Designing a minibinder against a DUF4424 protein

A phenylalanine stands midway along a run of alternating phenylalanines in the target, a DUF4424 domain-containing protein from Candidatus Marinimicrobia. The sequence studied here may be just one domain of that protein. All structures and outcomes below are computed, so they predict binding and do not measure it.

Target: MGRSYSQSFRFYFSGWNFPLRWIWGLWLLPIITFSQPVTFNRERIEVSVINNLSWVKGTYHFVNHGPLDIRHSIYYPFSSANHQSKPLSISVNDLNNQTAIPFTELSGSALFSLLIPGNTEKIFQVVYCQAVPDSTFEYILTTTAAWHKPLEHAEYVVTLHNGYRLKSITLPYDYQSVREDSISYFITRENFMPDTNLEIKWEGNLP

Starting minibinder, 71 residues: SSRIYSVVVKAKNEKGKEGLVQLTFRVDKDGNVSPVAEPIPLDGKLKEKDLPDEWEAEIDLDKLDDGVNFN

The predicted pose of the binder on its target:
Amino acid sequence: MGRSYSQSFRFYFSGWNFPLRWIWGLWLLPIITFSQPVTFNRERIEVSVINNLSWVKGTYHFVNHGPLDIRHSIYYPFSSANHQSKPLSISVNDLNNQTAIPFTELSGSALFSLLIPGNTEKIFQVVYCQAVPDSTFEYILTTTAAWHKPLEHAEYVVTLHNGYRLKSITLPYDYQSVREDSISYFITRENFMPDTNLEIKWEGNLP
Amino acid sequence: SSRIYSVVVKAKNEKGKEGLVQLTFRVDKDGNVSPVAEPIPLDGKLKEKDLPDEWEAEIDLDKLDDGVNFN
Repeated sequence: MGRSYSQSFRFYFSGWNFPLRWIWGLWLLPIITFSQPVTFNRERIEVSVINNLSWVKGTYHFVNHGPLDIRHSIYYPFSSANHQSKPLSISVNDLNNQTAIPFTELSGSALFSLLIPGNTEKIFQVVYCQAVPDSTFEYILTTTAAWHKPLEHAEYVVTLHNGYRLKSITLPYDYQSVREDSISYFITRENFMPDTNLEIKWEGNLP
Repeated sequence: SSRIYSVVVKAKNEKGKEGLVQLTFRVDKDGNVSPVAEPIPLDGKLKEKDLPDEWEAEIDLDKLDDGVNFN
């Protein structure tokens, strides 16, 4: 026997439908606000720019703080700024189980879901590629899910190949590492609430 | 057994504004549904102030439990 049914449900925001005199009486009580039972605690984002393609490998850590299992849908947006193409390839993987996660590609995003057992951490990875014809790449950092709590730890690694030189970056890097045909820029942040997207501009090949 | 679901829905307010919203709710073993967290606007088309006071959504929990995603 399947557990399949249609449901309607109601949410009430605190205080919206109460008379003002009732609100004054209730204002002295603790305000009960709902908090997300899953927190987005850590990310590592590796961006590689080569041949006017931008490859992104994102690794994300979600924590279920409650005892109940959570089936959590993820909305993963892709920037279309700077004439960035739709993703040319997308993969989504569960790193705890080392399995592929099925996803649906929407216009400008991917939608997938995670089963996160009670009191555990889920680690998943998204790898995608976009064409970047304007020598500029944007990675979206300002998702709605991140607005409620800072990331405990964030790492960003930007590698420019083909003799490309960094022209600008919206997150100041901490240090760089130079190789024969590439330069990597390393960014580490603690208790980080992004207020802008990661945008990278570069210029020309060396002759 | 009880489980929490956090789902993405397309929402439309009384003014006709549309956007994607994350809803989080608990379903107990008897099928009772209760909210767990405030709705989160996802795609920037709706702000928290634009969200409706009450939500209606049709959700197939068996498909969600199987990991099937819907638009």

That central residue is the target's Phe11, flanked by Phe9 and Phe13. Elsewhere, the starting binder's first strand pairs through its backbone with the target strand bearing Arg71 and Ser73. All mutations are in the binder, and each mutant is built on and compared with the incumbent, the best design so far.

Mutant 1. Ser1Gln with Arg3Met is computed to be favorable. The binder's Arg3, in the first strand, places a positive charge near the target's Arg71, whereas methionine lies against the target's Asp69 and Arg71. Relief of repulsion is a likely explanation, since position 1 makes no lasting contact in either form, though the pose also shifts. This mutant becomes the incumbent.

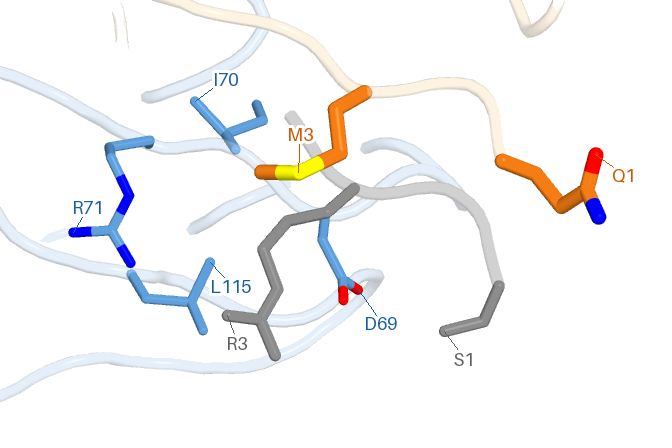
Arg3Met and Ser1Gln with the target's Asp69, Ile70, Arg71 and Leu115; old side chains are gray, new ones orange and target residues blue. These views use one predicted model apiece and draw its polar contacts as dashes; a bond that most other predictions lack is treated as absent in the text.

Mutant 2. Pro39Leu and Ile59Met leave predicted binding about the same. In a shifted pose, loop position 39 trades the target's Trp16 for Phe13, and position 59, in the fourth strand, trades the target's Phe11 for Phe9. Exchanging one hydrophobic partner for another seems to gain little. The incumbent stays.

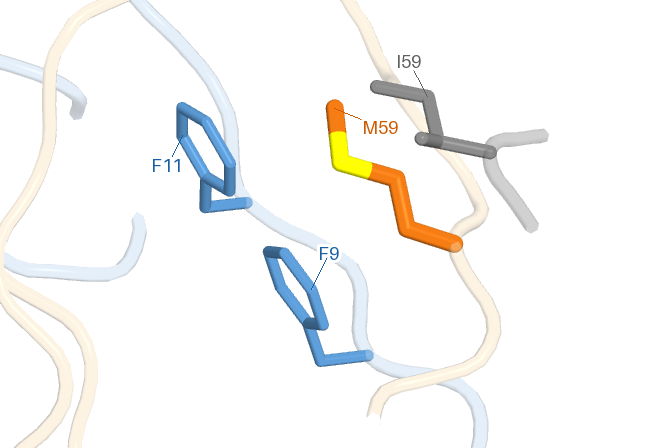
Ile59Met with the target's Phe9 and Phe11.

Mutant 3. The combination Glu38Pro, Leu61Phe and Asp66Thr is computed to be unfavorable. Among these loop residues, Pro38 meets the target's Trp16 in place of a backbone hydrogen bond to Gln36. Phe61 rests against the target's Tyr5, Gln7 and Phe9, where leucine only grazes Gln7. Thr66, however, loses the aspartate's hydrogen bond to the target's Thr104, which may outweigh the added packing. The mutant is dropped.

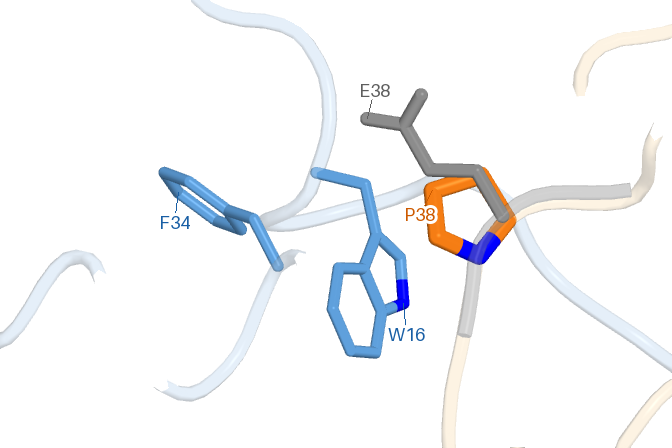
Glu38Pro with the target's Trp16 and Phe34, the old binder superimposed on the new pose.

Mutant 4. For Glu38Pro, Pro52Lys and Leu61Phe, the computed effect is favorable. Pro38 lies against the target's Trp16 and Phe34, and Phe61 against its Phe9 and Phe11, so nonpolar rings meet an aromatic surface. Lys52, in a loop, merely brushes the target's Gly15. The contrast with mutant 3 suggests that keeping Asp66, adding Lys52, or both make the difference. All three mutations pass into the new incumbent.

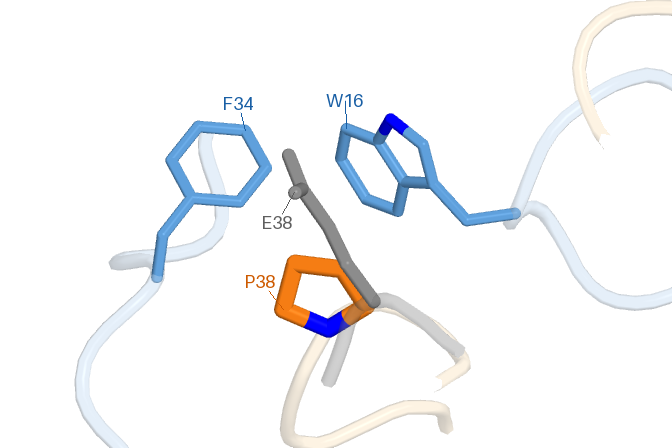
Glu38Pro with the target's Trp16 and Phe34.

Mutant 5. Met3Trp with Leu51Ala is computed to be strongly unfavorable. Tryptophan keeps methionine's partners and also reaches the target's Leu115, while loop residue Ala51 settles against the target's Phe13 and Trp16. The pose shifts, and the binder's Phe25 and Val33 leave the target's Phe18. The bulky indole may force that rearrangement, but the local contacts do not explain so large a penalty. The incumbent remains.

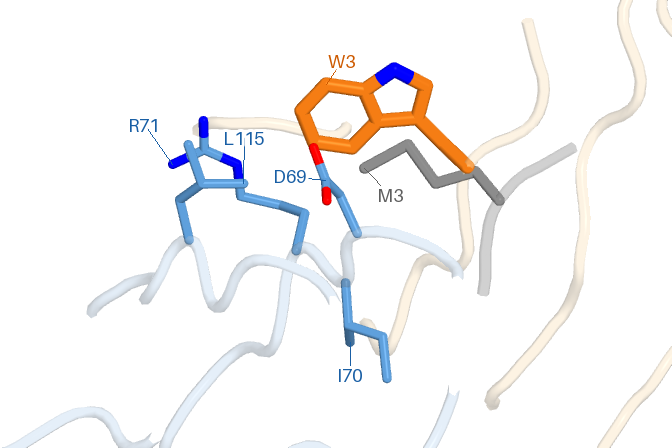
Met3Trp with the target's Asp69, Ile70, Arg71 and Leu115.

Mutant 6. Ser6Gln and Glu56Pro prove highly unfavorable in the computation, and no reliable pose emerges. In the incumbent, Ser6 pairs with the backbone of the target's Arg71 and Ser73 and sits against His72. Glu56, in the fourth strand, touches the target's Arg10 and Tyr12. Glutamine may crowd the first site, and proline, lacking an amide hydrogen, may distort the second. Neither is kept.

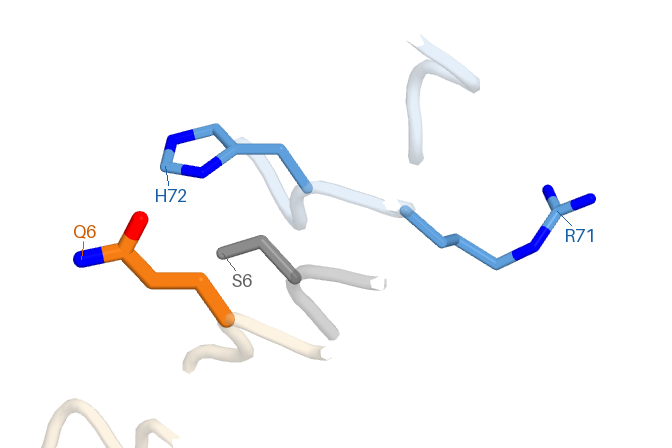
Ser6Gln with the target's Arg71 and His72.

Mutant 7. Pro38Leu plus Asp62Asn is computed to be essentially neutral. Leu38 retains the target's Phe34, exchanges Trp16 for Ser14 and forms a backbone hydrogen bond to Gln36. Loop residue 62 leaves the target's Gln7 to touch Ser4 and hydrogen-bond with the backbone of Arg3. Both loops appear able to accept alternative arrangements, and the incumbent holds.

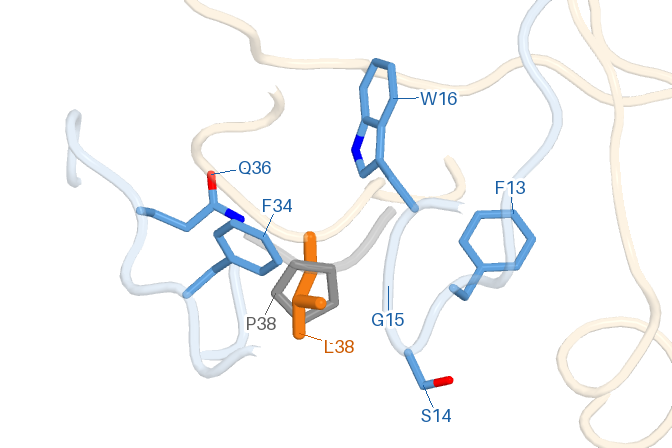
Pro38Leu with the target's Phe13, Trp16, Phe34 and Gln36.

Mutant 8. With Arg26Gln and Ala57Arg, the prediction is unfavorable. Position 26, in the second strand, touches the target's Leu68 either way. Ala57 pairs its backbone with the target's Phe11, but arginine has no lasting contact in the shifted pose. A long, charged side chain probably suits this aromatic strand edge poorly. The pair is discarded.

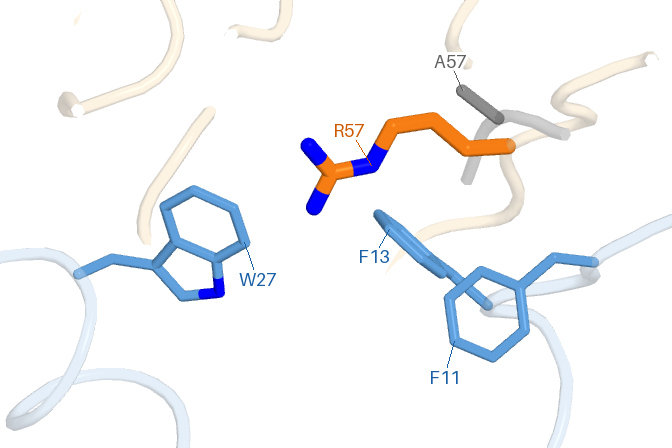
Ala57Arg with the target's Phe11, Phe13 and Trp27.

Mutant 9. Leu46Ile and Asn69Gln together are computed to be favorable. Ile46 reaches the target's Phe13 from a loop where leucine has no stable partner, while loop position 69 stays uninvolved. As the pose shifts, the binder's Ser6 hydrogen-bonds to the target's His72, and the binder's Val8 meets the target's Ser73 and Tyr75. The gain may therefore reflect overall seating as much as the new hydrophobic contact. This mutant takes over as incumbent.

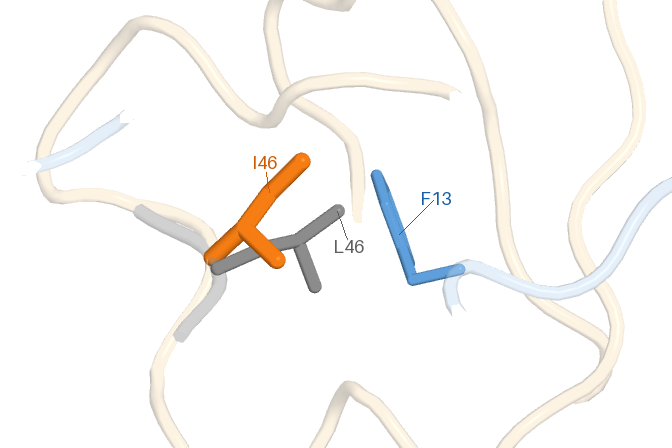
Leu46Ile with the target's Phe13.

Mutant 10. Ala11Thr, Glu56Gly and Asp60Met carry a large computed penalty. The binder adopts a different pose, in which its first-strand residue 11 no longer meets the target's Phe11. Gly56 gives up the glutamate's contacts with the target's Ser8 and Arg10, and position 60 is marginal before and after. Flexible glycine may weaken the fourth strand, and threonine may fit the aromatic surface less well than alanine. None is retained.

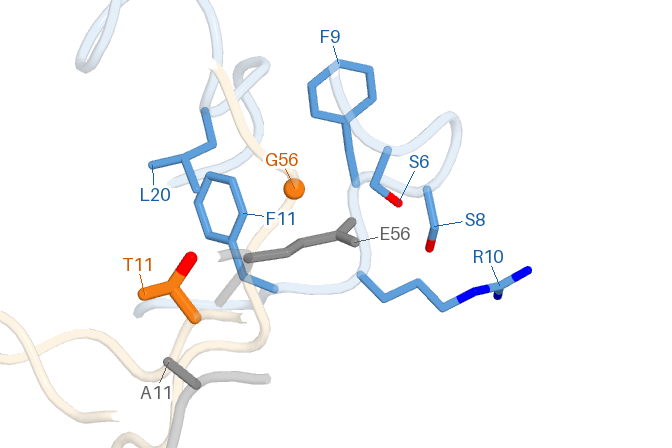
Glu56Gly and Ala11Thr with the target's Ser8, Phe9, Arg10, Phe11 and Leu20.

Mutant 11. The computed effect of Tyr5Ala, Ala11Glu and Ser34Thr is severely unfavorable, with no dependable placement of the binder. Alanine removes the first-strand ring that lies against the target's Arg71, and glutamate introduces a charge where the incumbent meets the target's Phe11. Either could be costly, whereas Ser34, in the third strand, has no regular contact to lose. The incumbent stands.

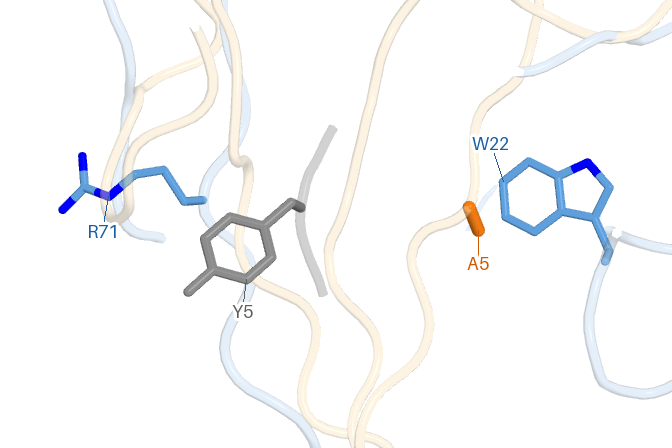
Tyr5Ala with the target's Trp22 and Arg71, the mutant superimposed on the earlier design's pose.

Mutant 12. Leu42Ile with Asp65Glu makes no appreciable computed difference. Ile42 sits more squarely against the target's Tyr75 than leucine does, and Glu65 preserves the salt bridge to the target's Arg71 while adding a backbone hydrogen bond. These conservative loop mutations largely preserve the chemistry, and they are not adopted.

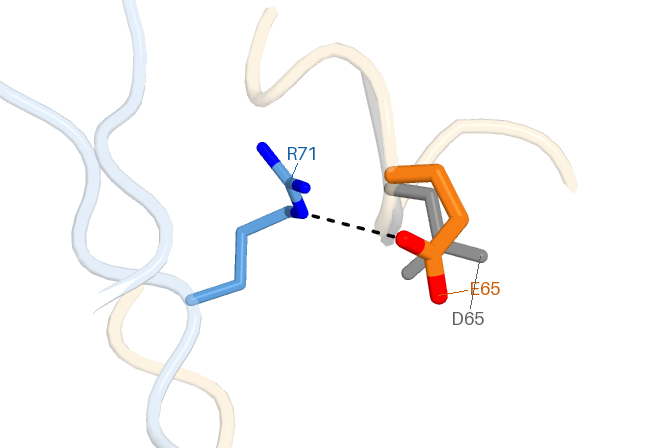
Asp65Glu with the target's Arg71.

Mutant 13. Leu20Arg, Pro39Phe and Ile40Thr are jointly computed to be unfavorable. Second-strand Arg20 adds a hydrogen bond to the target's Tyr75, and Phe39 adds contact with its Tyr12. Thr40, though, keeps the target's Trp147 but loses Gln36 and Ala146, and the binder's Ala11 and Val21 leave the target's Phe11. The lost hydrophobic fit seems to matter more than the additions. The mutant is set aside.

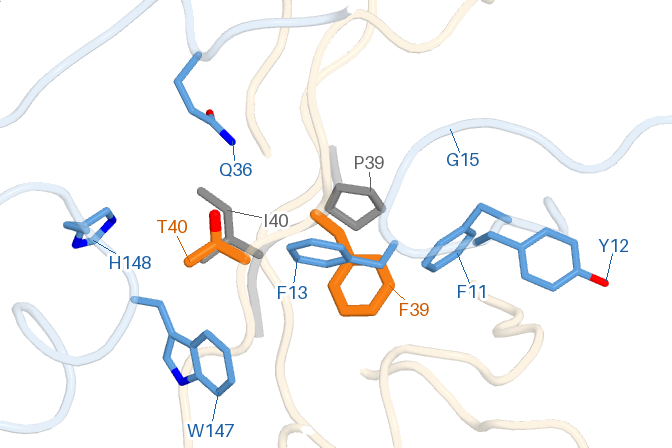
Pro39Phe and Ile40Thr with the target's Phe11, Tyr12, Phe13, Gln36 and Trp147.

Mutant 14. Ser6Lys with Asn71Leu is predicted to be very unfavorable. Lys6 maintains the strand pairing but loses serine's hydrogen bond to the target's His72, and the binder's last residue gives up a faint touch on the target's Leu106. The pose shifts, pulling the binder's Val8 off the target's Ser73 and Tyr75. Together with mutant 6, this suggests that position 6 needs a small side chain, although neither mutant isolates it. The incumbent is unchanged.

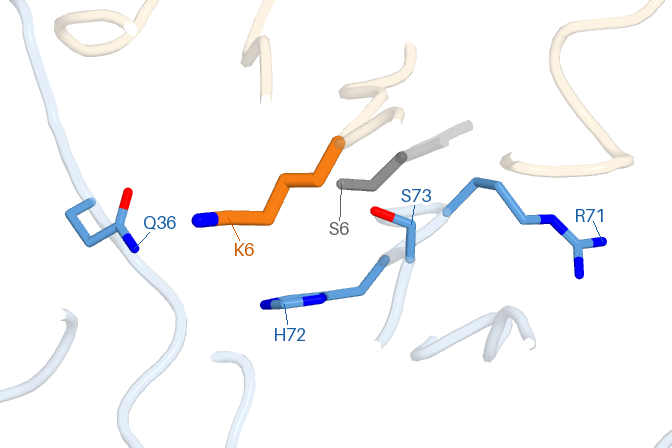
Ser6Lys with the target's Gln36, Arg71, His72 and Ser73.

Mutant 15. An unfavorable computed change follows from Ile4Tyr and Glu56His. Tyr4 keeps the first-strand pairing and the contacts with the target's Leu68 and Ile70, and adds Pro37. His56 loses the target's Ser8 and offers no negative charge to its Arg10. The hydrogen bond from the binder's Ser6 to the target's His72 also disappears, perhaps because the larger ring disturbs the strand. Neither mutation advances.

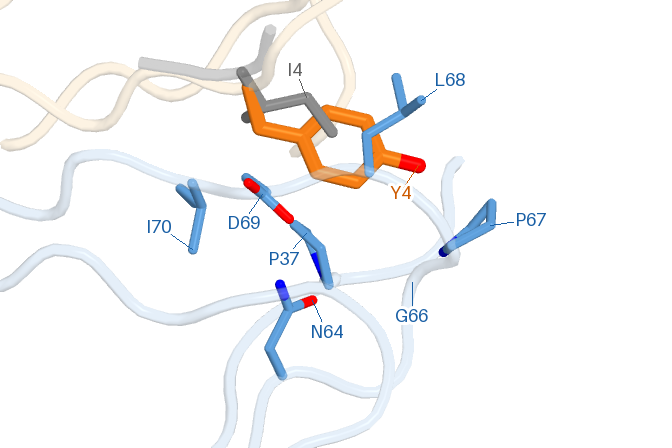
Ile4Tyr with the target's Pro37, Leu68, Asp69 and Ile70.

Mutant 16. Asp30Glu and Asp65Ser come out about even with the incumbent in predicted binding. Loop position 30 has no persistent contact in either form. Ser65 replaces the salt bridge to the target's Arg71 with a backbone hydrogen bond, so that charge pair appears dispensable. The incumbent is kept.

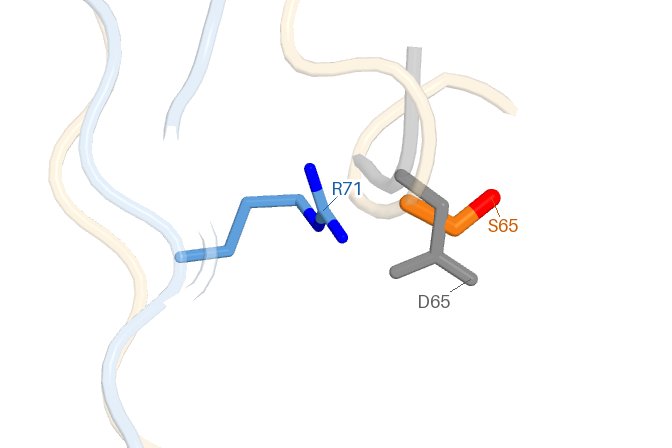
Asp65Ser with the target's Arg71.

Mutant 17. Pro35Val, Trp55Val and Asn71Phe are computed to be unfavorable. Third-strand Val35 gains the target's Phe11 and Phe13, and Phe71 gains its Leu106 and Leu111. Val55, in the fourth strand, still pairs with the backbone of the target's Phe11 but loses the indole's packing against Phe11 and Phe13. That broad aromatic contact is probably hard to replace, and the mutant is dropped.

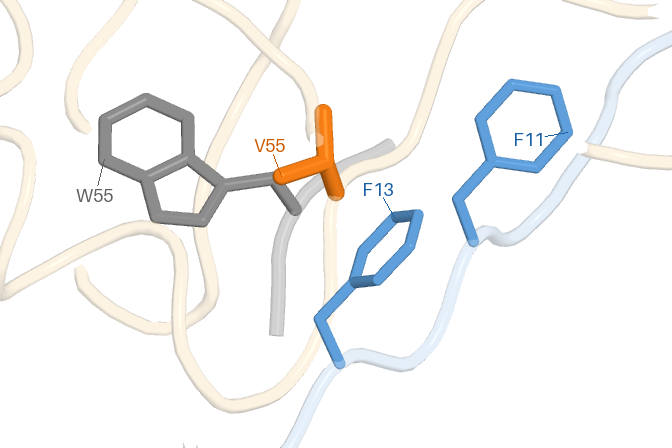
Trp55Val with the target's Phe11 and Phe13.

The best design overall is mutant 9, which carries Ser1Gln, Arg3Met, Glu38Pro, Leu46Ile, Pro52Lys, Leu61Phe and Asn69Gln. It is computed to be far more favorable than the starting binder, with a confidently predicted interface.

Final sequence: QSMIYSVVVKAKNEKGKEGLVQLTFRVDKDGNVSPVAPPIPLDGKIKEKDLKDEWEAEIDFDKLDDGVQFN

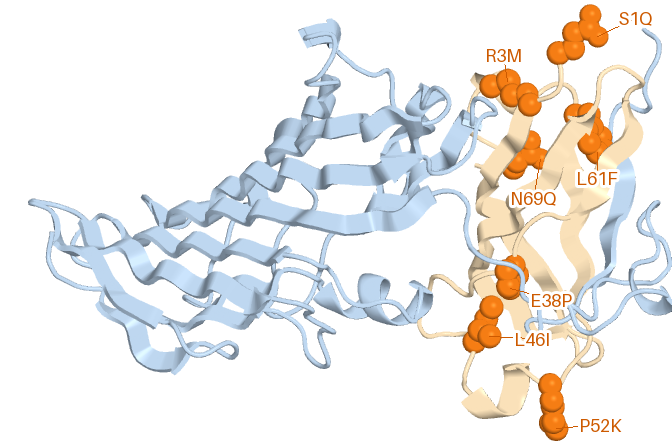
The final complex, with the target pale blue, the binder pale orange and side chains that differ from the start as orange spheres.

The predictions favor a binder that pairs with two target strands and covers the phenylalanines. Because mutations come in groups, the preferences at single positions remain inferences.

Along the target's Asp69 to Ser73, the binder's Ile4 and Ser6 supply backbone pairing. The favored side chains are uncharged and flexible at position 3, aliphatic at 4, aromatic at 5, and small and polar at 6. Position 65 tolerates either an acid or serine.

Along the target's Tyr5 to Phe11, the binder's residues 55, 57, 59 and 61 supply the pairing, with a large aromatic favored at 55, glutamate at 56 and alanine at 57. The binder's Ala11, Val21, Pro39, Ile46, Trp55 and Phe61 give nonpolar cover to the target's phenylalanine run, while the binder's Ile40 reaches the target's Ala146 and Trp147.

The predictions disfavor positive charge at position 3, long side chains at 6 or 57, proline or glycine at 56, and polar replacements at 11 or 40. They also warn against adding bulk simply to gain contacts, since larger rings at 3, 4 and 39 all occur in mutants computed to be unfavorable.